Student: A histidine sits on a target helix in the middle of this site, among isoleucines and tyrosines. What suits such a surface? The target is the bacterial restriction endonuclease fold toxin 9, possibly just one domain, and its partner is an 81-residue minibinder.

Target: MEIRWLIFYVIEPFKSGSILNYQIHKYIIRSKTYTKSSLKLGRQMHKQYMAHLHNPTKGRYKEYNEIPGIRPDFVDFNTGTIYELKPYNPRAIAQGKRQLKKYKRIFEQERGGKWKTVLHVY

Starting binder: QLLSEDDEDIKEYNKQMKKRAKIAAKELKKIGFSKKQAKKLAKMLAKAPKPILVDGDEEAYMDYYYNIGNETLAYYYRLLQ

In silico complex, binder last:
Amino acid sequence: MEIRWLIFYVIEPFKSGSILNYQIHKYIIRSKTYTKSSLKLGRQMHKQYMAHLHNPTKGRYKEYNEIPGIRPDFVDFNTGTIYELKPYNPRAIAQGKRQLKKYKRIFEQERGGKWKTVLHVY
Amino acid sequence: QLLSEDDEDIKEYNKQMKKRAKIAAKELKKIGFSKKQAKKLAKMLAKAPKPILVDGDEEAYMDYYYNIGNETLAYYYRLLQ
């Protein structure tokens, strides 16, 4: 029994924001229409990406820039999570996975503990 | 001069967001939103970046939806008012 199936049937608050957002994103991803990599589109999407969540007093940093050689799209130090945004296409997804694997290694080396990764697409 | 290649890519992206918005609105209506609310919210959510589960890191995936995703959705819901 898949964990996603359990979430769907065990957690029932259809009006819960977190469950609603997950369900909607799941169905939208079923589309096989890829997003072509584009510099201008990418700049627009990165500008708004998680910008409303940037809050250093809560340990959340958009475009974290304190480690030479890398700039993760978003870091949450409270949860130990590193976020990256890529267009929804196979090549960009593979690149994003490689970037997040590198960031996870560096953050675990520099700060200790276990770090988590999330790859977002647009 | 005509549209640049990047401008054409943005136009195609916007076309795909229209398709995503239709799918999202259908799901929102199934869970109790009115047709009008579902249409507005779906347009906003269709533009939002979507998480993809990477390497089975389900804890981070759920952290996004429970802890950060609610702030994102609440922000968009306020914009519906």

Tutor: The structures and the changes in binding are all computed, with nothing measured. Each candidate makes substitutions in the binder and is compared with the reference, the best design so far.

Student: What about Y64->W/Y66->R in the third helix? Y64 rests against target Y83 and H120, while Y66 has no steady partner.

Tutor: That gives a predicted gain and becomes the reference. The binder shifts, W64 meets target L53, and R66 grazes target K15. Binder D57 also pairs its backbone with target T117. The larger ring may suit the leucine, but neither substitution can be credited alone.

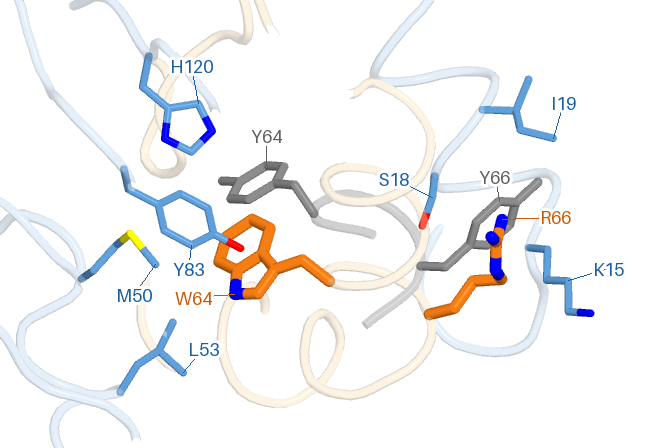
Y64->W/Y66->R near target K15, L53, Y83 and H120, with old side chains gray, new ones orange and target residues blue. Dashes in these pictures mark polar contacts in a single prediction; the text goes by what most predictions agree on, which may be fewer bonds.

Student: And L45->E in the second helix, where leucine only brushes target N21 and I24?

Tutor: A predicted gain follows, so E45 is carried forward. It hydrogen-bonds to the central histidine, target H25, while binder F33 and L41 reach target W5. An underused hydrophobic side chain has probably given way to a useful hydrogen-bond acceptor.

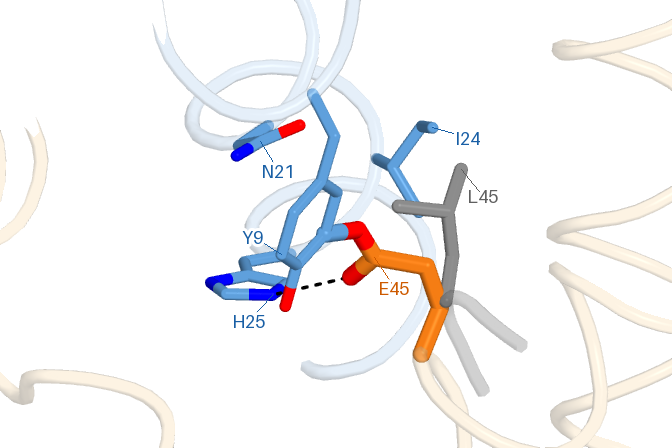
L45->E beside target N21, I24 and H25.

Student: Binder Y65, in the third helix, lies against target N21. What does Y65->R do?

Tutor: It brings a large predicted loss. Arginine keeps that contact and adds target F14, but binder W64 leaves target M50. A flexible, charged chain is probably a poor replacement for the tyrosine ring here.

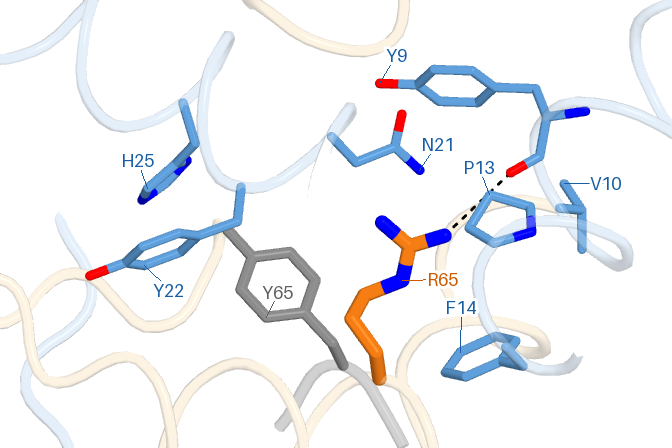
Y65->R with target F14, N21, Y22 and H25.

Student: How does R20->L/N70->G fare? First-helix R20 touches target I28 and hydrogen-bonds to target T33 and T35. Third-helix N70 has no regular contact.

Tutor: The pair shows a predicted loss. Binder L20 lies against target I28, S31 and K32 without arginine's hydrogen bonds, and G70 skims target P13. The missing bonds may matter, or glycine may loosen the helix.

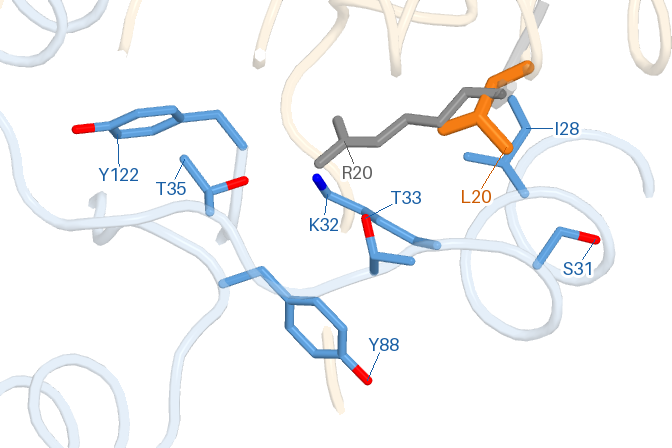
R20->L among target I28, S31, K32, T33 and T35.

Student: What of D57->M, in the loop after the binder's strand, where aspartate touches target K116?

Tutor: The predicted loss is large. Methionine finds no lasting partner, and the bond from binder E45 to target H25 disappears. A short acidic residue plausibly suits a loop beside a lysine better than a hydrophobic one does.

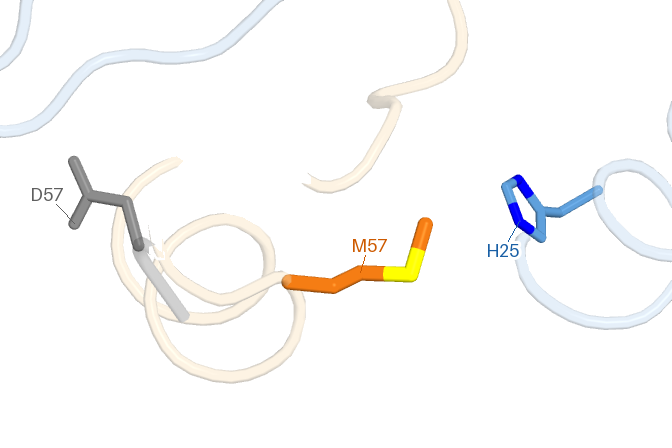
D57->M with target H25, the old binder overlaid on the new pose.

Student: Consider I31->A/K50->I. Binder I31, ending the first helix, contacts target L20, and K50, in the loop before the strand, just reaches target H25.

Tutor: Together they yield a predicted gain and form the new reference. A31 still touches target L20, I50 settles against target H25, and binder L73 picks up target N21, though contacts with target W5 go. Isoleucine may cover the histidine ring better than lysine, but the alanine could also contribute.

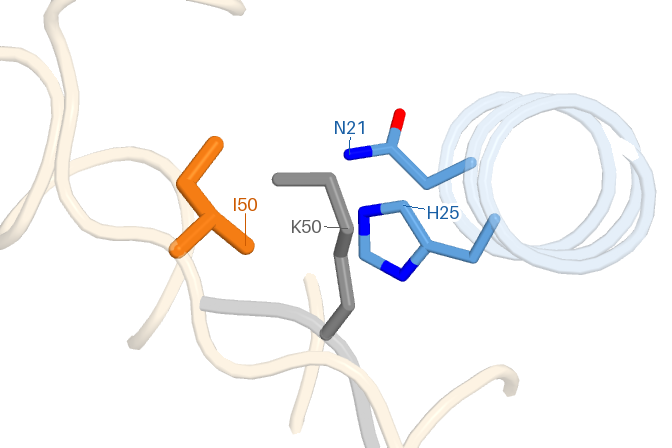
K50->I near target N21 and H25, the old binder overlaid on the new pose.

Student: First-helix L28 sits against target L20 and I24. What happens with L28->F?

Tutor: Predicted binding is about the same, and the reference stays. Phenylalanine keeps both partners and adds target Y9, so leucine seems to cover this hydrophobic patch well enough already.

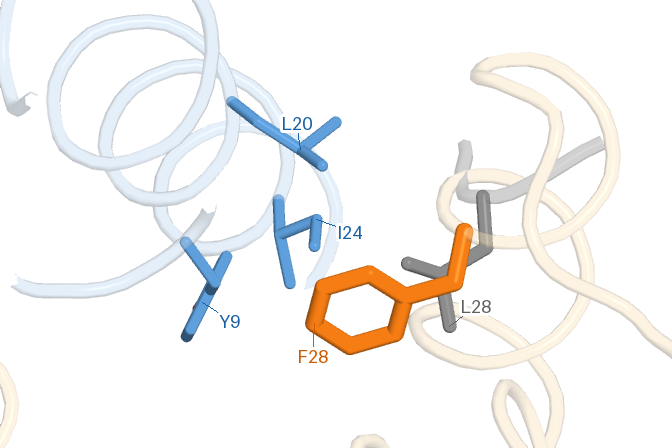
L28->F beside target Y9, L20 and I24.

Student: And R20->L/E45->L? Binder R20 hydrogen-bonds to target T33 and T35, and binder E45 to target H25.

Tutor: There is essentially no predicted change, so neither is kept. In a shifted pose, binder L20 meets target I28, S31 and K32, while L45 makes only glancing contacts. New contacts elsewhere, including binder I10 with target L41, may compensate. Those hydrogen bonds appear dispensable in this combination.

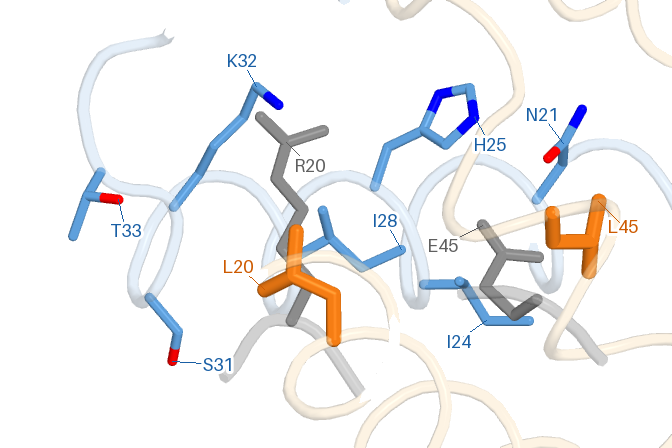
R20->L/E45->L with target H25, I28, S31, K32 and T33.

Student: What about I10->S/Y65->W? First-helix I10 touches target K40. Binder Y65 now nestles among target S18, N21, Y22 and H25, hydrogen-bonding to H25 and, through its backbone, to S18.

Tutor: This candidate suffers a large predicted loss. The binder moves, S10 bonds to target Q44, and W65 retains only packing against target H25. Tryptophan may fit the tyrosine's niche badly, although the serine could share the blame.

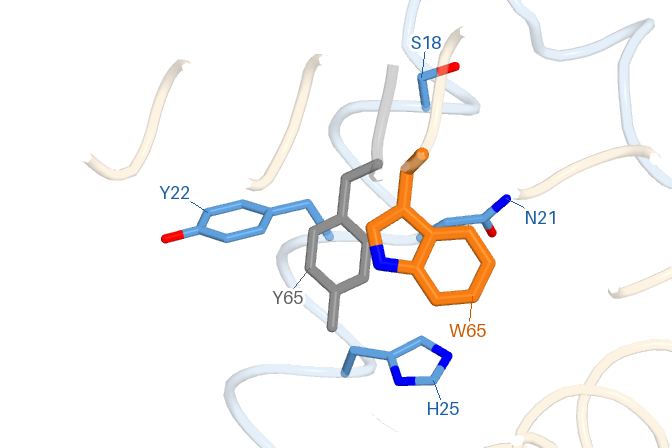
Y65->W among target S18, N21, Y22 and H25.

Student: In the third helix, E71 lightly touches target H52 and L53, and L79 rests on target Q48. How does E71->N/L79->Y do?

Tutor: It comes out as a predicted loss. N71 has no stable partner, Y79 merely brushes target H52, and binder T72 loses its hydrogen bond to that histidine as the pose changes. The pair seems to unseat this end of the helix.

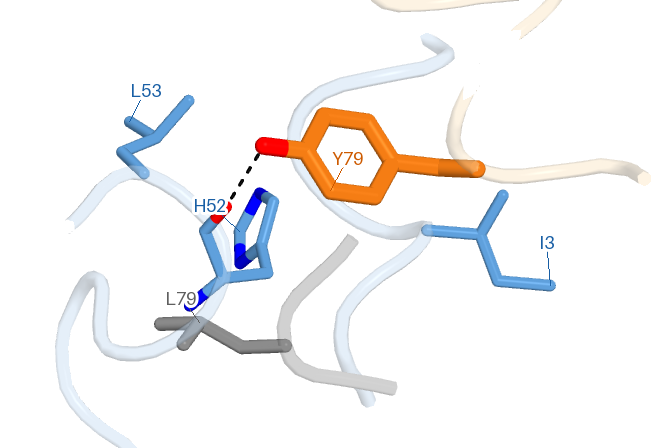
L79->Y near target I3, H52 and L53, the old binder overlaid on the new pose.

Student: And E5->L/I50->F? First-helix E5 grazes target K36, while binder I50 leans on target H25.

Tutor: The prediction is a loss. L5 makes no steady contact. F50 still meets the histidine, but binder Y65 loses packing with target N21 and H25, and binder D9 its salt bridge to target K36. Each substitution may disturb a useful neighbour.

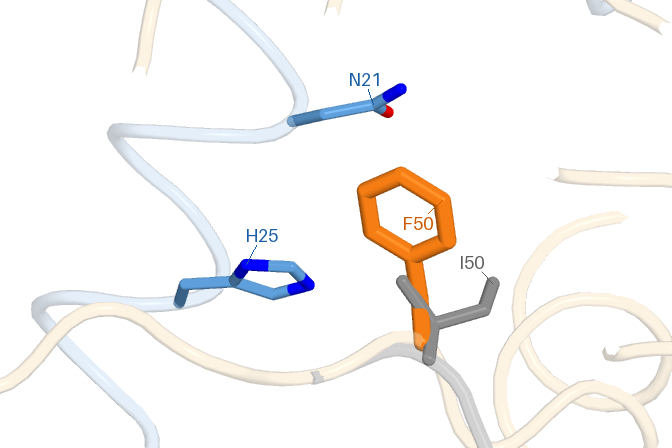
I50->F beside target N21 and H25.

Student: What comes of E45->R/P51->A? Binder E45 bonds to target H25, and P51, just before the strand, lies against target Y49 and H120.

Tutor: A predicted loss results, even though R45 hydrogen-bonds to target N21 and H25 and touches target F8. The binder shifts and A51 makes only faint contacts. Losing proline's packing and rigidity may outweigh the new bonds, though the two effects aren't separated.

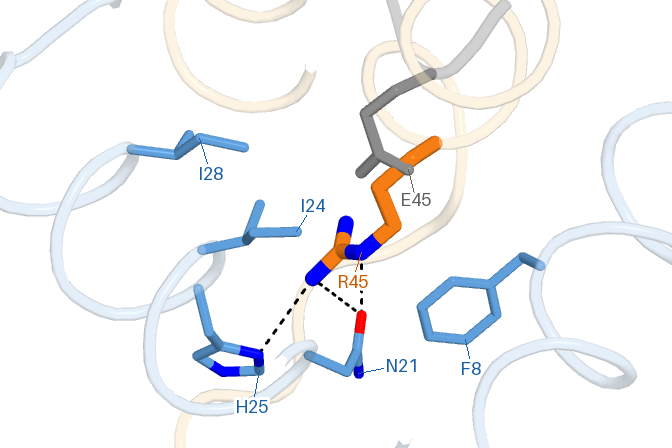
E45->R with target F8, N21 and H25.

Student: Third-helix Y76 hydrogen-bonds to the backbone of target M50. What does Y76->W do?

Tutor: It causes a large predicted loss. Tryptophan holds no steady contact, and the pose changes enough to rearrange the first helix's contacts around target T33. The indole probably cannot place a hydrogen bond where tyrosine does.

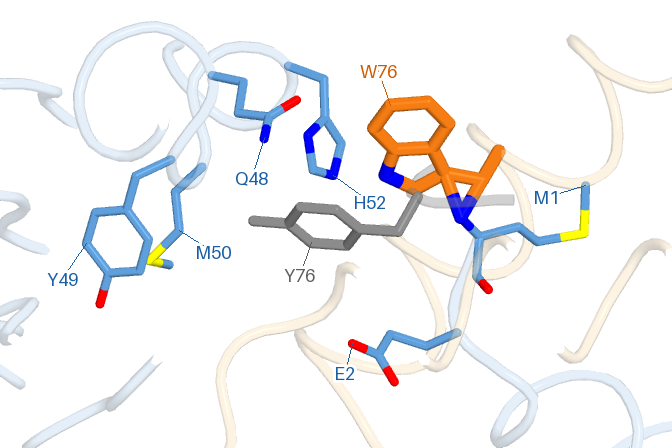
Y76->W near target Q48, Y49, M50 and H52.

Student: How about L41->M/Y61->E? Second-helix L41 contacts target V10, and third-helix Y61 contacts target Y22.

Tutor: That is a predicted loss. M41 moves to target W5 and Y9, E61 hydrogen-bonds to target H120, and binder Y65 and L73 both lose packing with target N21. Giving up the contact between two aromatic rings may be costly, but methionine could also be responsible.

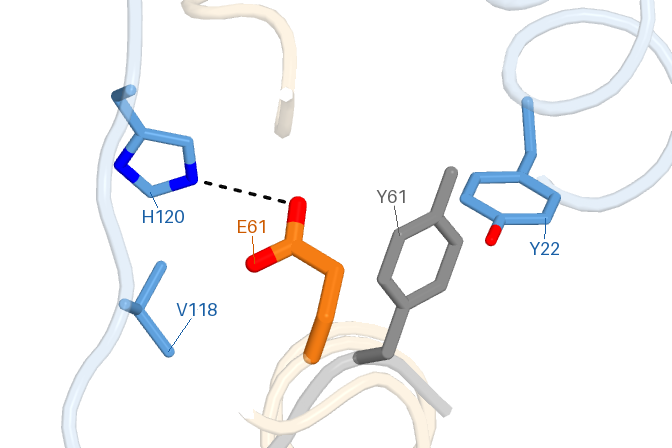
Y61->E with target Y22, V118 and H120.

Student: And D9->E/Y65->D? First-helix D9 touches target S38 and forms a salt bridge with target K36. Binder Y65 fills its niche between target S18 and H25.

Tutor: Here the predicted loss is large. The binder shifts, E9 trades the salt bridge for a bond to the backbone of target K36, and D65 scarcely reaches target N21. Removing the ring is a likely cause, consistent with the other replacements of Y65, though it isn't isolated here.

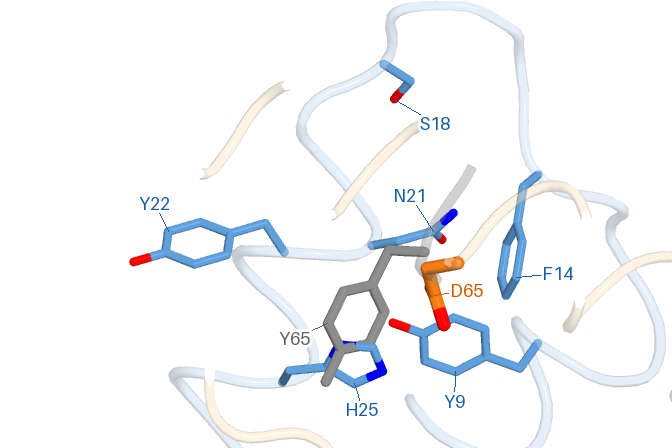
Y65->D among target S18, N21, Y22 and H25.

Student: What about Q16->D/F33->Y? First-helix Q16 touches target T33, and F33, in the following loop, rests against target F14 and L20.

Tutor: They produce a large predicted loss. D16 forms a salt bridge with target K32, but the altered pose puts binder R20 near that same positive charge. Binder Y33 only skims target L20. Charge repulsion and poorer hydrophobic packing are both plausible causes.

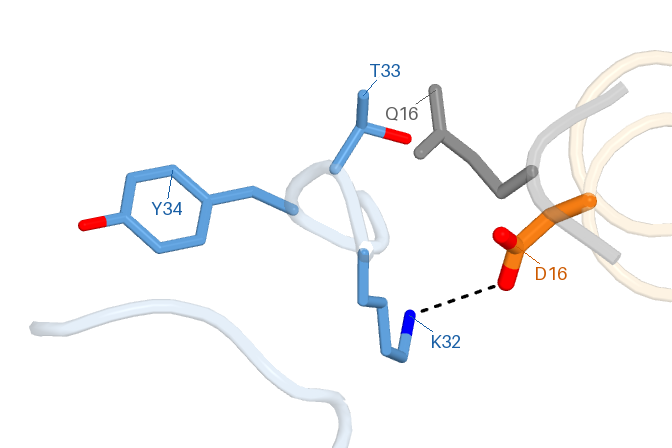
Q16->D beside target K32, T33 and Y34.

Student: And R20->Q alone, replacing the arginine that lies on target I28 and bonds to target T33 and T35?

Tutor: A large loss is predicted. Glutamine touches only target K32, and binder I23 leaves target Y27 and I28 as the pose shifts. Arginine and leucine at this position both reach target I28, so that packing may matter as well as the hydrogen bonds, although leucine only appears alongside other substitutions.

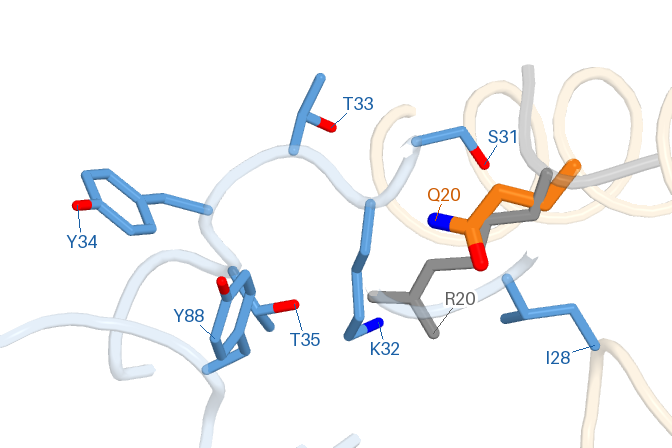
R20->Q with target I28, K32, T33 and T35.

Student: Which design comes out best overall?

Tutor: The one carrying I31->A/L45->E/K50->I/Y64->W/Y66->R. It shows a large predicted gain over the start, and its interface is modelled with confidence.

Final binder: QLLSEDDEDIKEYNKQMKKRAKIAAKELKKAGFSKKQAKKLAKMEAKAPIPILVDGDEEAYMDWYRNIGNETLAYYYRLLQ

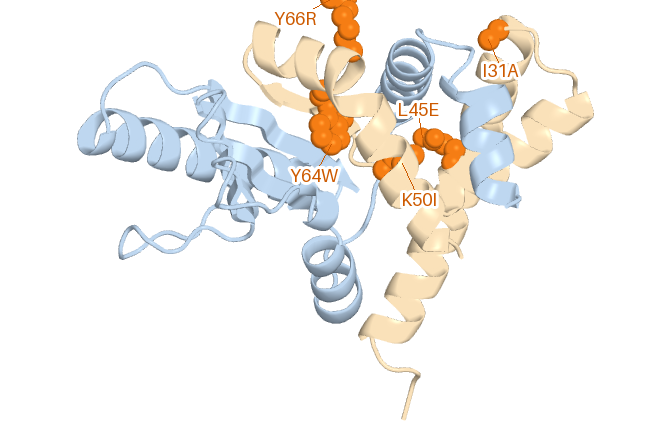
The final complex, with the target pale blue, the binder pale orange and side chains that differ from the start as orange spheres.

Student: So what does this target want from a binder?

Tutor: The predictions favor surrounding target H25 with a tyrosine at binder position 65, a hydrogen-bonding glutamate at 45 and probably an isoleucine at 50. They also favor tyrosine at 76 for the backbone of target M50, aspartate at 57 beside target K116, and a side chain at 20 that reaches target I28, with arginine adding bonds to the nearby threonines. In the final model, the binder's strand from I52 to D55 pairs with the backbone of target L119 and V121. Support for binder A31, I50, W64 and R66, and for keeping F33, P51 and Y61, comes only from paired substitutions.

The predictions argue against replacing binder Y65 or Y76, even with a larger aromatic ring, and against methionine at 57 or glutamine at 20. Extra bulk at 28 brings no predicted benefit, and a new hydrogen bond or salt bridge often fails to pay when established contacts are lost along the way.